Side-chain preferences of a minibinder against aureocin A53

The binder covered a largely hydrophobic surface of the bacteriocin aureocin A53 from Paenibacillus. The target's N-terminal helix presented alanines and isoleucines bordered by lysines, and a neighboring helical patch added valine, threonine and tryptophan. All structures and binding effects described here were computed, and none was tested by experiment.

Target sequence: MIAKIIAYIIKYGSKAWDVIKVAIGSAWSSFKAAWDAGVWKATQWLVERSVYVEIIYEALKAVFGDN

Starting binder: SPDADELERLVDALLNVDEGNREQFLSIARDTLSLARVTSDPDILRKLTTVIDIVAIVAGANGLLNRELTSVIEEAKRILKEKQ

A model of the two together, with the target as the first chain:
Amino acid sequence: MIAKIIAYIIKYGSKAWDVIKVAIGSAWSSFKAAWDAGVWKATQWLVERSVYVEIIYEALKAVFGDN
Amino acid sequence: SPDADELERLVDALLNVDEGNREQFLSIARDTLSLARVTSDPDILRKLTTVIDIVAIVAGANGLLNRELTSVIEEAKRILKEKQ
């Protein structure tokens, strides 16, 4: 799931962030800060907050589609 | 541009990756390396850096790293760092 979340953000940019904002609310800014610091930090953020991984992934998949 | 089209194909491959499939990660890593060698577009270089970094993290977490995959990843990282 984490690799797919990263791929959605690379592919859809600000549209992906709009979806993430709706999905996790106020936590989005913390995730965005981690993303801006680098993919390692974004991955650590998701690993440490595993409840958000499924929430973000399912929201992105619902809006942009799965494979 | 042909470079942007190739980046999009790599991101789609990553989006659809089977995270237990070493050969898919190796294919993505090799193609990232190939594009990193030829492109000078700063935006593409930044995105390739993200692609190769997440390949390394996820393949590593799934126990898929071997000599060959690690070698391709490290060469791609070297070129991407050099060009930025």

Binder helix 1 laid V11, L14 and L15 around target A7, while its D12 formed a salt bridge with target K11. Binder E19, in the following loop, reached the target's N-terminus, and helix 3 spanned target A3, I6, I10, V39, W40 and T43. Each trial was made from, and compared with, the best design so far, initially the starting binder.

Trial 1. N16Q in helix 1 and T50Y in helix 3 left predicted binding essentially unchanged. The glutamine lay against target N67 as the asparagine had. The tyrosine kept target I10 and V39 and reached W35, but binder L15 lost its packing and backbone hydrogen bond with target K4. Gain and loss may have cancelled, and neither mutation was kept.

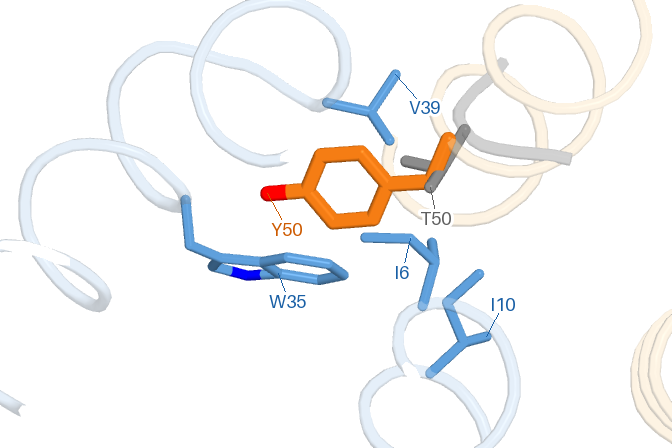
T50Y beside target I10, W35 and V39, with the old side chain gray, the new one orange and target residues blue. These views use one predicted model apiece and draw its polar contacts as dashes; a bond that most other predictions lack is treated as absent in the text.

Trial 2. L14W and N16S, both in helix 1, were predicted to impair binding. The original residues had rested on target A7 and N67, respectively, and the variant could not be placed reliably. A leucine facing an alanine approaches the target backbone closely, so tryptophan may have lacked room.

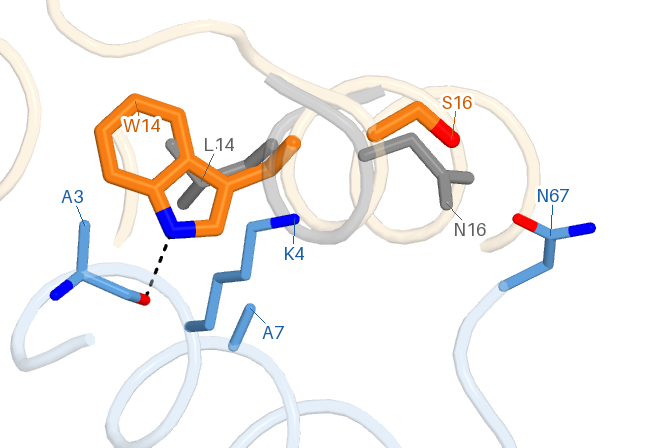
L14W and N16S with target A3, K4, A7 and N67.

Trial 3. With L15P and N16Y, predicted binding was weaker. Binder L15 had covered target K4, A7 and Y8, and no dependable binding mode emerged for the variant. Proline offers less hydrophobic surface and tends to distort helices, although the tyrosine could also have contributed.

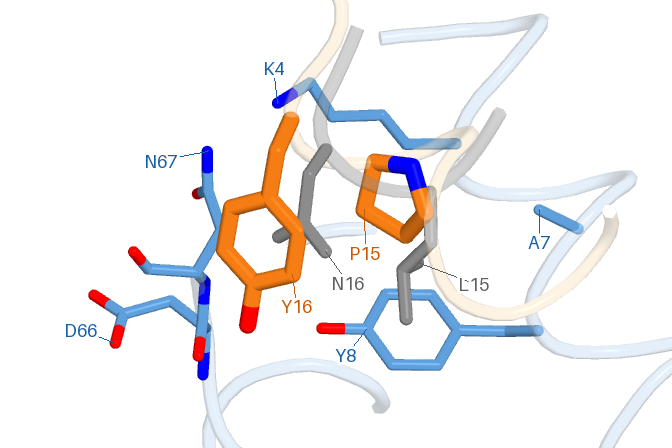
L15P and N16Y laid onto the earlier design's pose, near target K4, A7, Y8 and N67.

Trial 4. D12N with L14F reduced predicted binding. The neutral amide removed the charge that had paired with target K11, and a rigid ring replaced the leucine facing target A7. Either could have been costly, but the variant's position was too uncertain to tell.

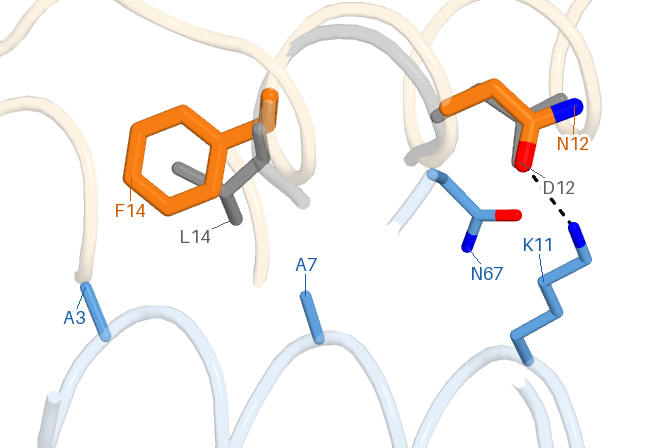
L14F and D12N with target A3, A7 and K11.

Trial 5. A61M, alone in helix 3, was predicted to improve binding. Alanine had made no consistent contact, whereas methionine brushed target I2, T43 and V47. Binder E19 also gained a hydrogen bond to the backbone of target A3. The long, flexible side chain probably extended the hydrophobic edge of the interface, and it was carried forward.

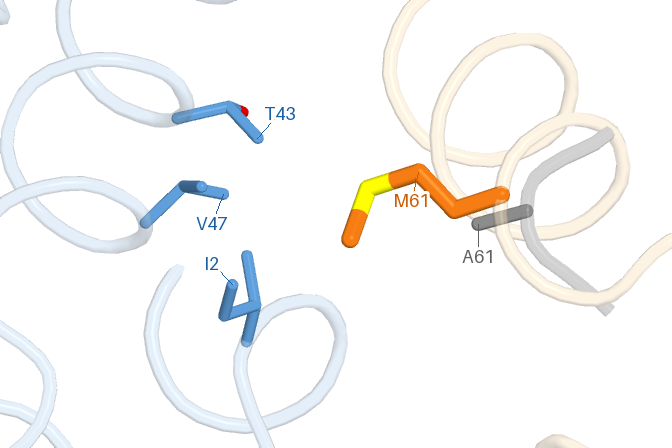
A61M with target I2, T43 and V47.

Trial 6. T50V and D53M, a turn apart in helix 3, made predicted binding much weaker. Both original residues had touched target V39, and the threonine also met target I10. The variant had no trustworthy placement, so contacts could not explain why more hydrophobic residues failed to suit this hydrophobic patch.

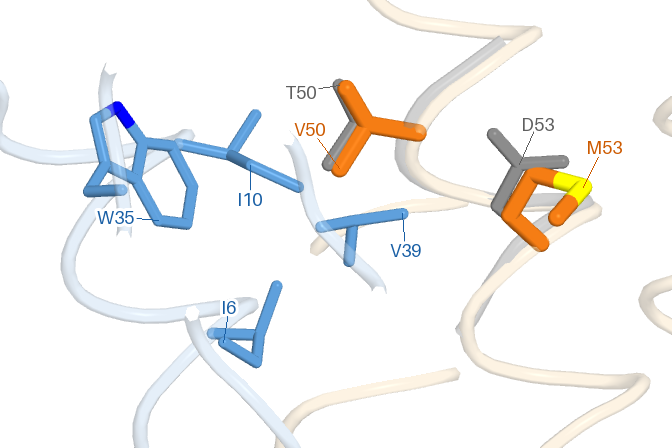
T50V and D53M near target I10, W35 and V39.

Trial 7. The variant with L14N and T50N was predicted to bind far worse. Its orientation on the target was unresolved. The replaced residues had faced target A7, I10 and V39, whose side chains offer no hydrogen bonds, so burying amides there would probably have been costly.

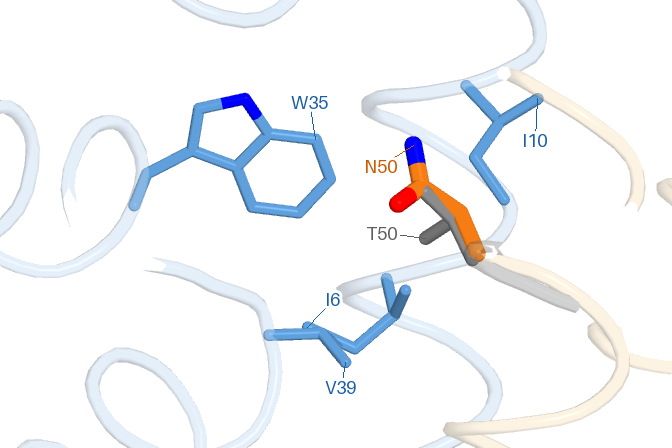
T50N laid onto the earlier design's pose, near target I10, W35 and V39.

Trial 8. With I54T and V58I in helix 3, the modelled interface improved greatly. The threonine kept target A3 and I6 but gave up V39, while the new isoleucine held target A3 and added I2. Binder T50 also reached target W35. Shrinking one side chain and enlarging another a turn away may have seated the helix better. Their contributions were not separated, and both mutations were kept.

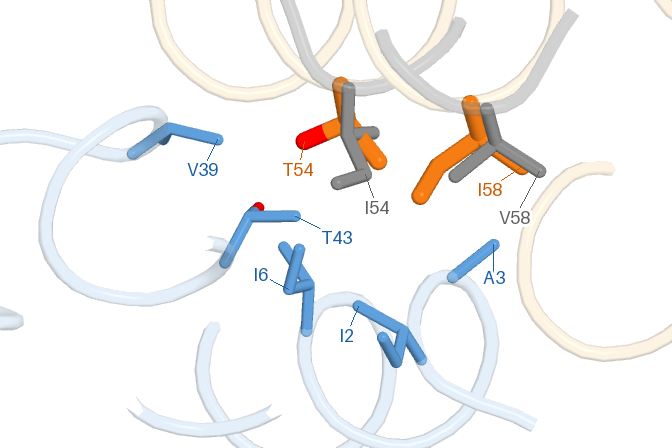
I54T and V58I with target I2, A3, I6 and V39.

Trial 9. L15V was predicted to impair binding. Valine retained the backbone hydrogen bond to target K4 and the contacts with A7 and Y8, but no longer packed against that lysine. New contacts from binder E19 to target M1 and I2 did not compensate. Leucine's longer reach and greater helix preference probably both mattered.

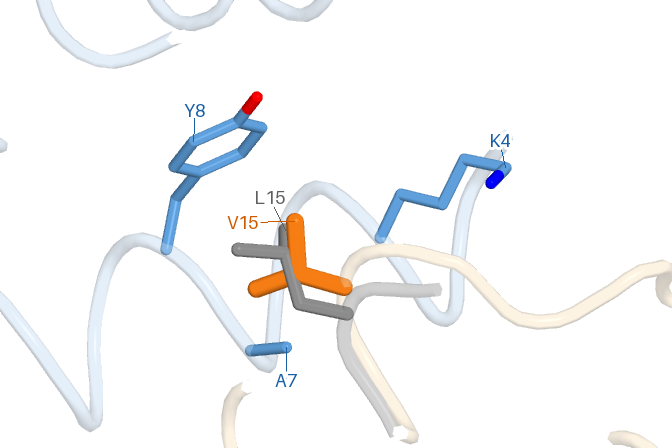
L15V with target K4, A7 and Y8.

Trial 10. E23D and F25L, in helix 2, reduced predicted binding. Neither position engaged the target consistently before or after, yet binder E19 lost its hydrogen bond to target M1, and binder I58 lost target I2. The effect was presumably indirect, perhaps through the way helix 2 supported the binding face.

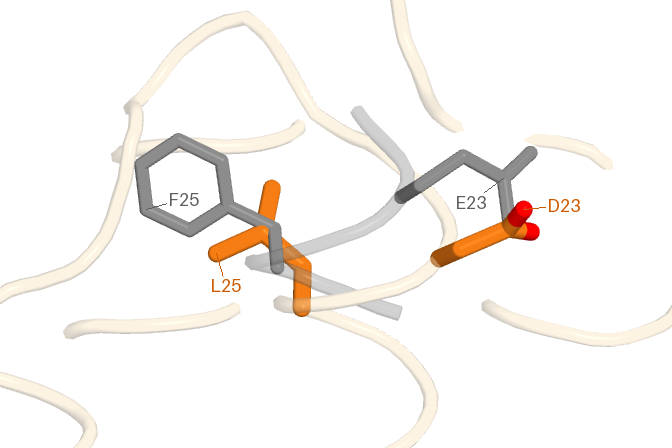
E23D and F25L, with no target residue close enough to draw.

Trial 11. T50I and V51F caused the modelled interface to deteriorate sharply. Isoleucine kept target I10 and V39 but lost W35, and phenylalanine only grazed target I10, as valine had. Binder K47 and T54 also parted from target I10 and A3, respectively, suggesting that the added bulk displaced helix 3.

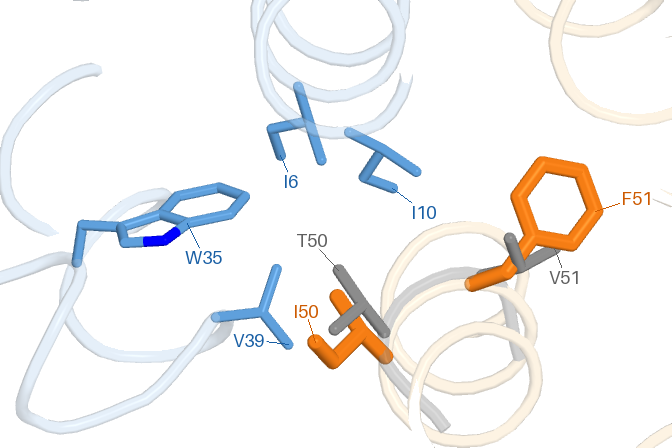
T50I and V51F with target I10, W35 and V39.

Trial 12. For L14Y with L15I, predicted binding was much weaker. The leucines had together covered target K4, A7 and Y8, and their replacements gave no reliable complex. An aromatic ring beside a β-branched residue may have fitted poorly against the target helix.

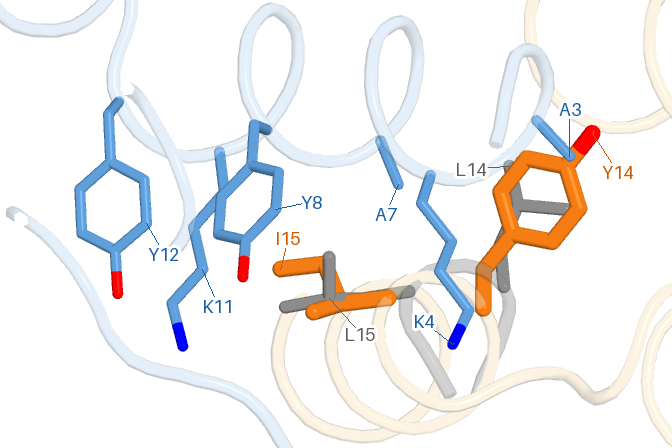
L15I and L14Y with target A3, K4, A7 and Y8.

Trial 13. N16H made no appreciable difference to predicted binding. Asparagine had by then only skimmed target K4 and D66, whereas histidine hydrogen-bonded to the backbone of target D66 and lay against N67. Contacts with this possibly mobile C-terminal tail seemed to be worth little, and the best design so far retained N16.

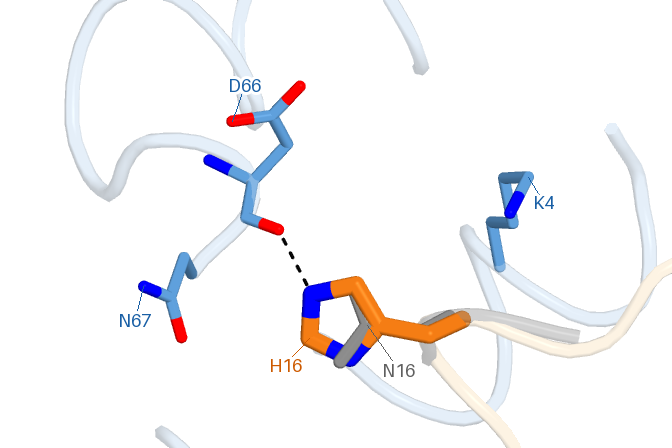
N16H with target K4, D66 and N67.

Trial 14. E6A in helix 1 and T50K in helix 3 gave stronger predicted binding. Binder position 6 had no lasting target contact in either form, and lysine met the same target I10, W35 and V39 as threonine, so the contacts did not explain the gain. Lysine's methylenes can cover nonpolar surface while its charge stays solvated, and both new residues favor helices. Both were carried forward.

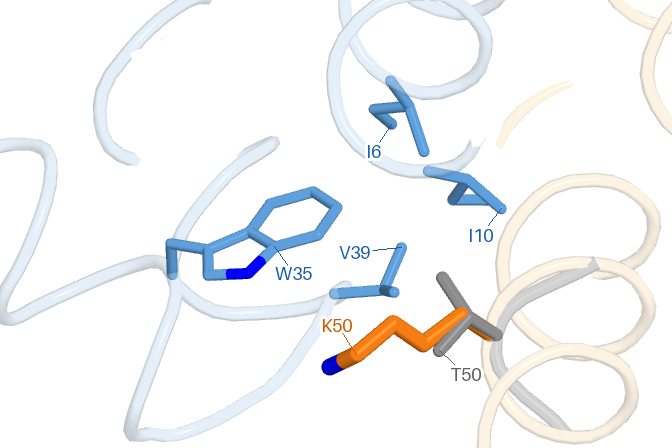
T50K with target I10, W35 and V39.

Trial 15. D53Y and I57L, in helix 3, were predicted to impair binding severely. Tyrosine made only glancing contact with target V39, where aspartate had packed, while leucine retained the isoleucine's target partners V39, W40 and T43. These modest changes hardly accounted for so large a loss, though side-chain shape may have mattered.

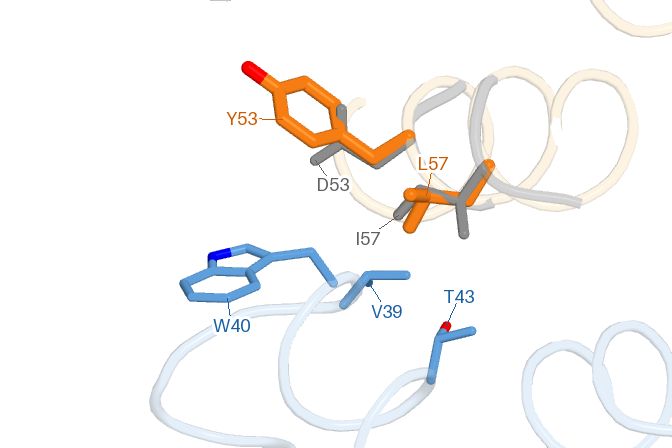
I57L and D53Y with target V39, W40 and T43.

Trial 16. With L14V in helix 1 and E19R in the loop, predicted binding was greatly reduced. Valine still touched target A7, but arginine lost the glutamate's hydrogen bonds to the backbone of target M1 and A3, along with its packing against A3. The start of a helix exposes amide groups and carries partial positive charge, which should suit a carboxylate much better than arginine.

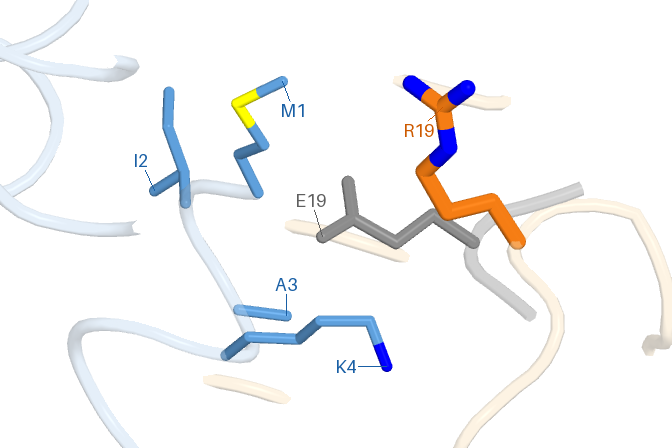
E19R with target M1, I2, A3 and K4.

Trial 17. The variant carrying K50T and I58L was predicted to bind worse. Threonine kept target I10, W35 and V39, and leucine kept target I2 and A3, but binder T54 slipped off target A3. The result was compatible with a preference for lysine at binder position 50, isoleucine at 58, or both.

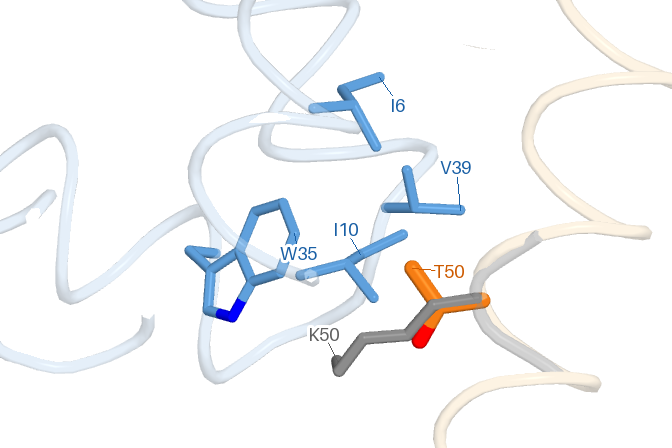
K50T with target I10, W35 and V39.

Trial 18. L14I together with V51I weakened predicted binding. Binder I14 touched target A3 as well as A7, and position 51 remained at the fringe of target I10, but binder V11 lost its hold on I10. Branching close to the backbone may have shifted helix 1, trading an established contact for a less useful one.

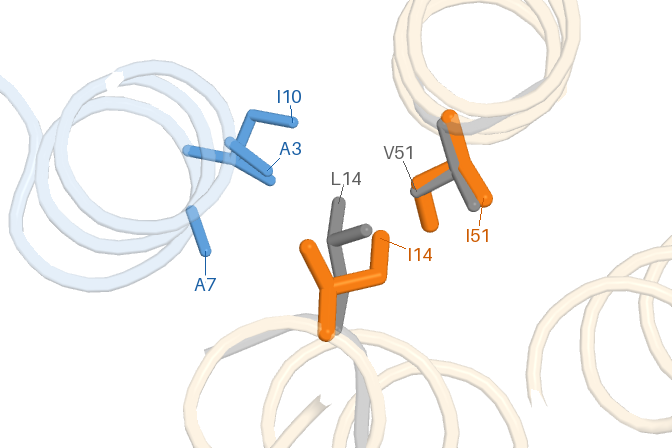
L14I and V51I with target A3, A7 and I10.

Trial 19. With E19R in the loop and K47L in helix 3, the modelled interface deteriorated markedly. Arginine again failed to engage target M1 and A3, and leucine scarcely reached target I10, against which the longer lysine had lain. The large loss in both E19R variants implicated the glutamate, although it was never mutated alone.

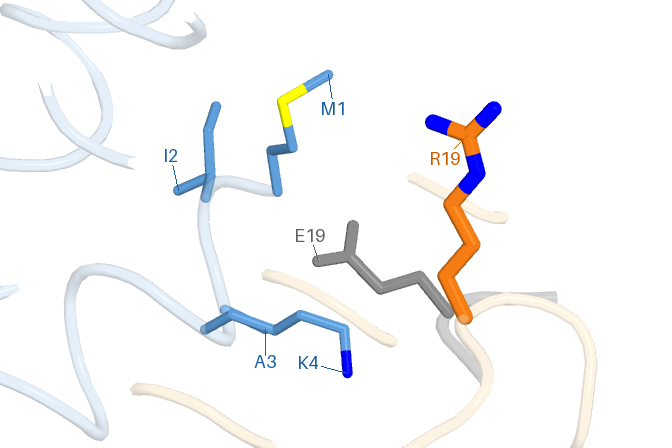
E19R beside target M1 through K4.

The best design overall came from trial 14. It carried E6A, T50K, I54T, V58I and A61M, had a confidently modelled interface, and was predicted to bind far better than the starting binder.

Final binder: SPDADALERLVDALLNVDEGNREQFLSIARDTLSLARVTSDPDILRKLTKVIDTVAIIAGMNGLLNRELTSVIEEAKRILKEKQ

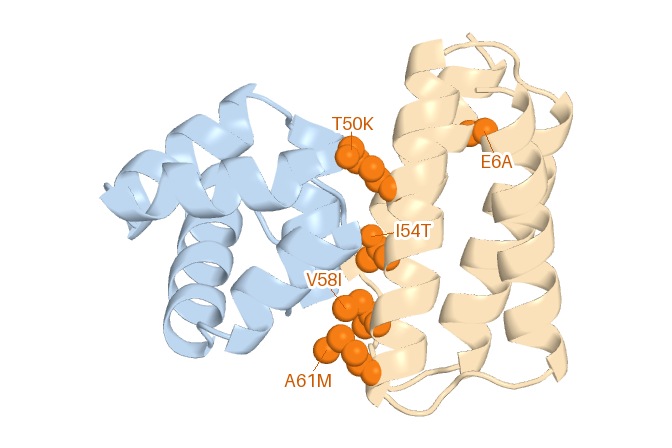
The final complex, with the target pale blue, the binder pale orange and side chains that differ from the start as orange spheres.

The predictions favored a binder that fitted closely around the target's N-terminal helix. On binder helix 1, that meant aliphatic V11, L14 and L15 around target A7, with acidic D12 opposite target K11. In the binder loop, the V17 backbone hydrogen-bonded to target K4, and the E19 carboxylate met the backbone of target M1 and A3. Binder position 16 tolerated histidine or glutamine without evident benefit.

On binder helix 3, the favored arrangement had long lysines at 47 and 50 across target I10, D53 against target V39, and I57 over target V39, W40 and T43. The largest predicted gain came from pairing a small threonine at 54 with isoleucine at 58, over target I2, A3 and I6. Methionine at 61 helped on its own.

The predictions disfavored shortening binder L15 and, with the caveat that these mutations came in pairs, replacing L14, reversing the charge at 19, adding bulk at 51 or 53, and altering helix 2 at 23 and 25. Side-chain shape and reach appeared to matter more to this surface than added hydrophobicity.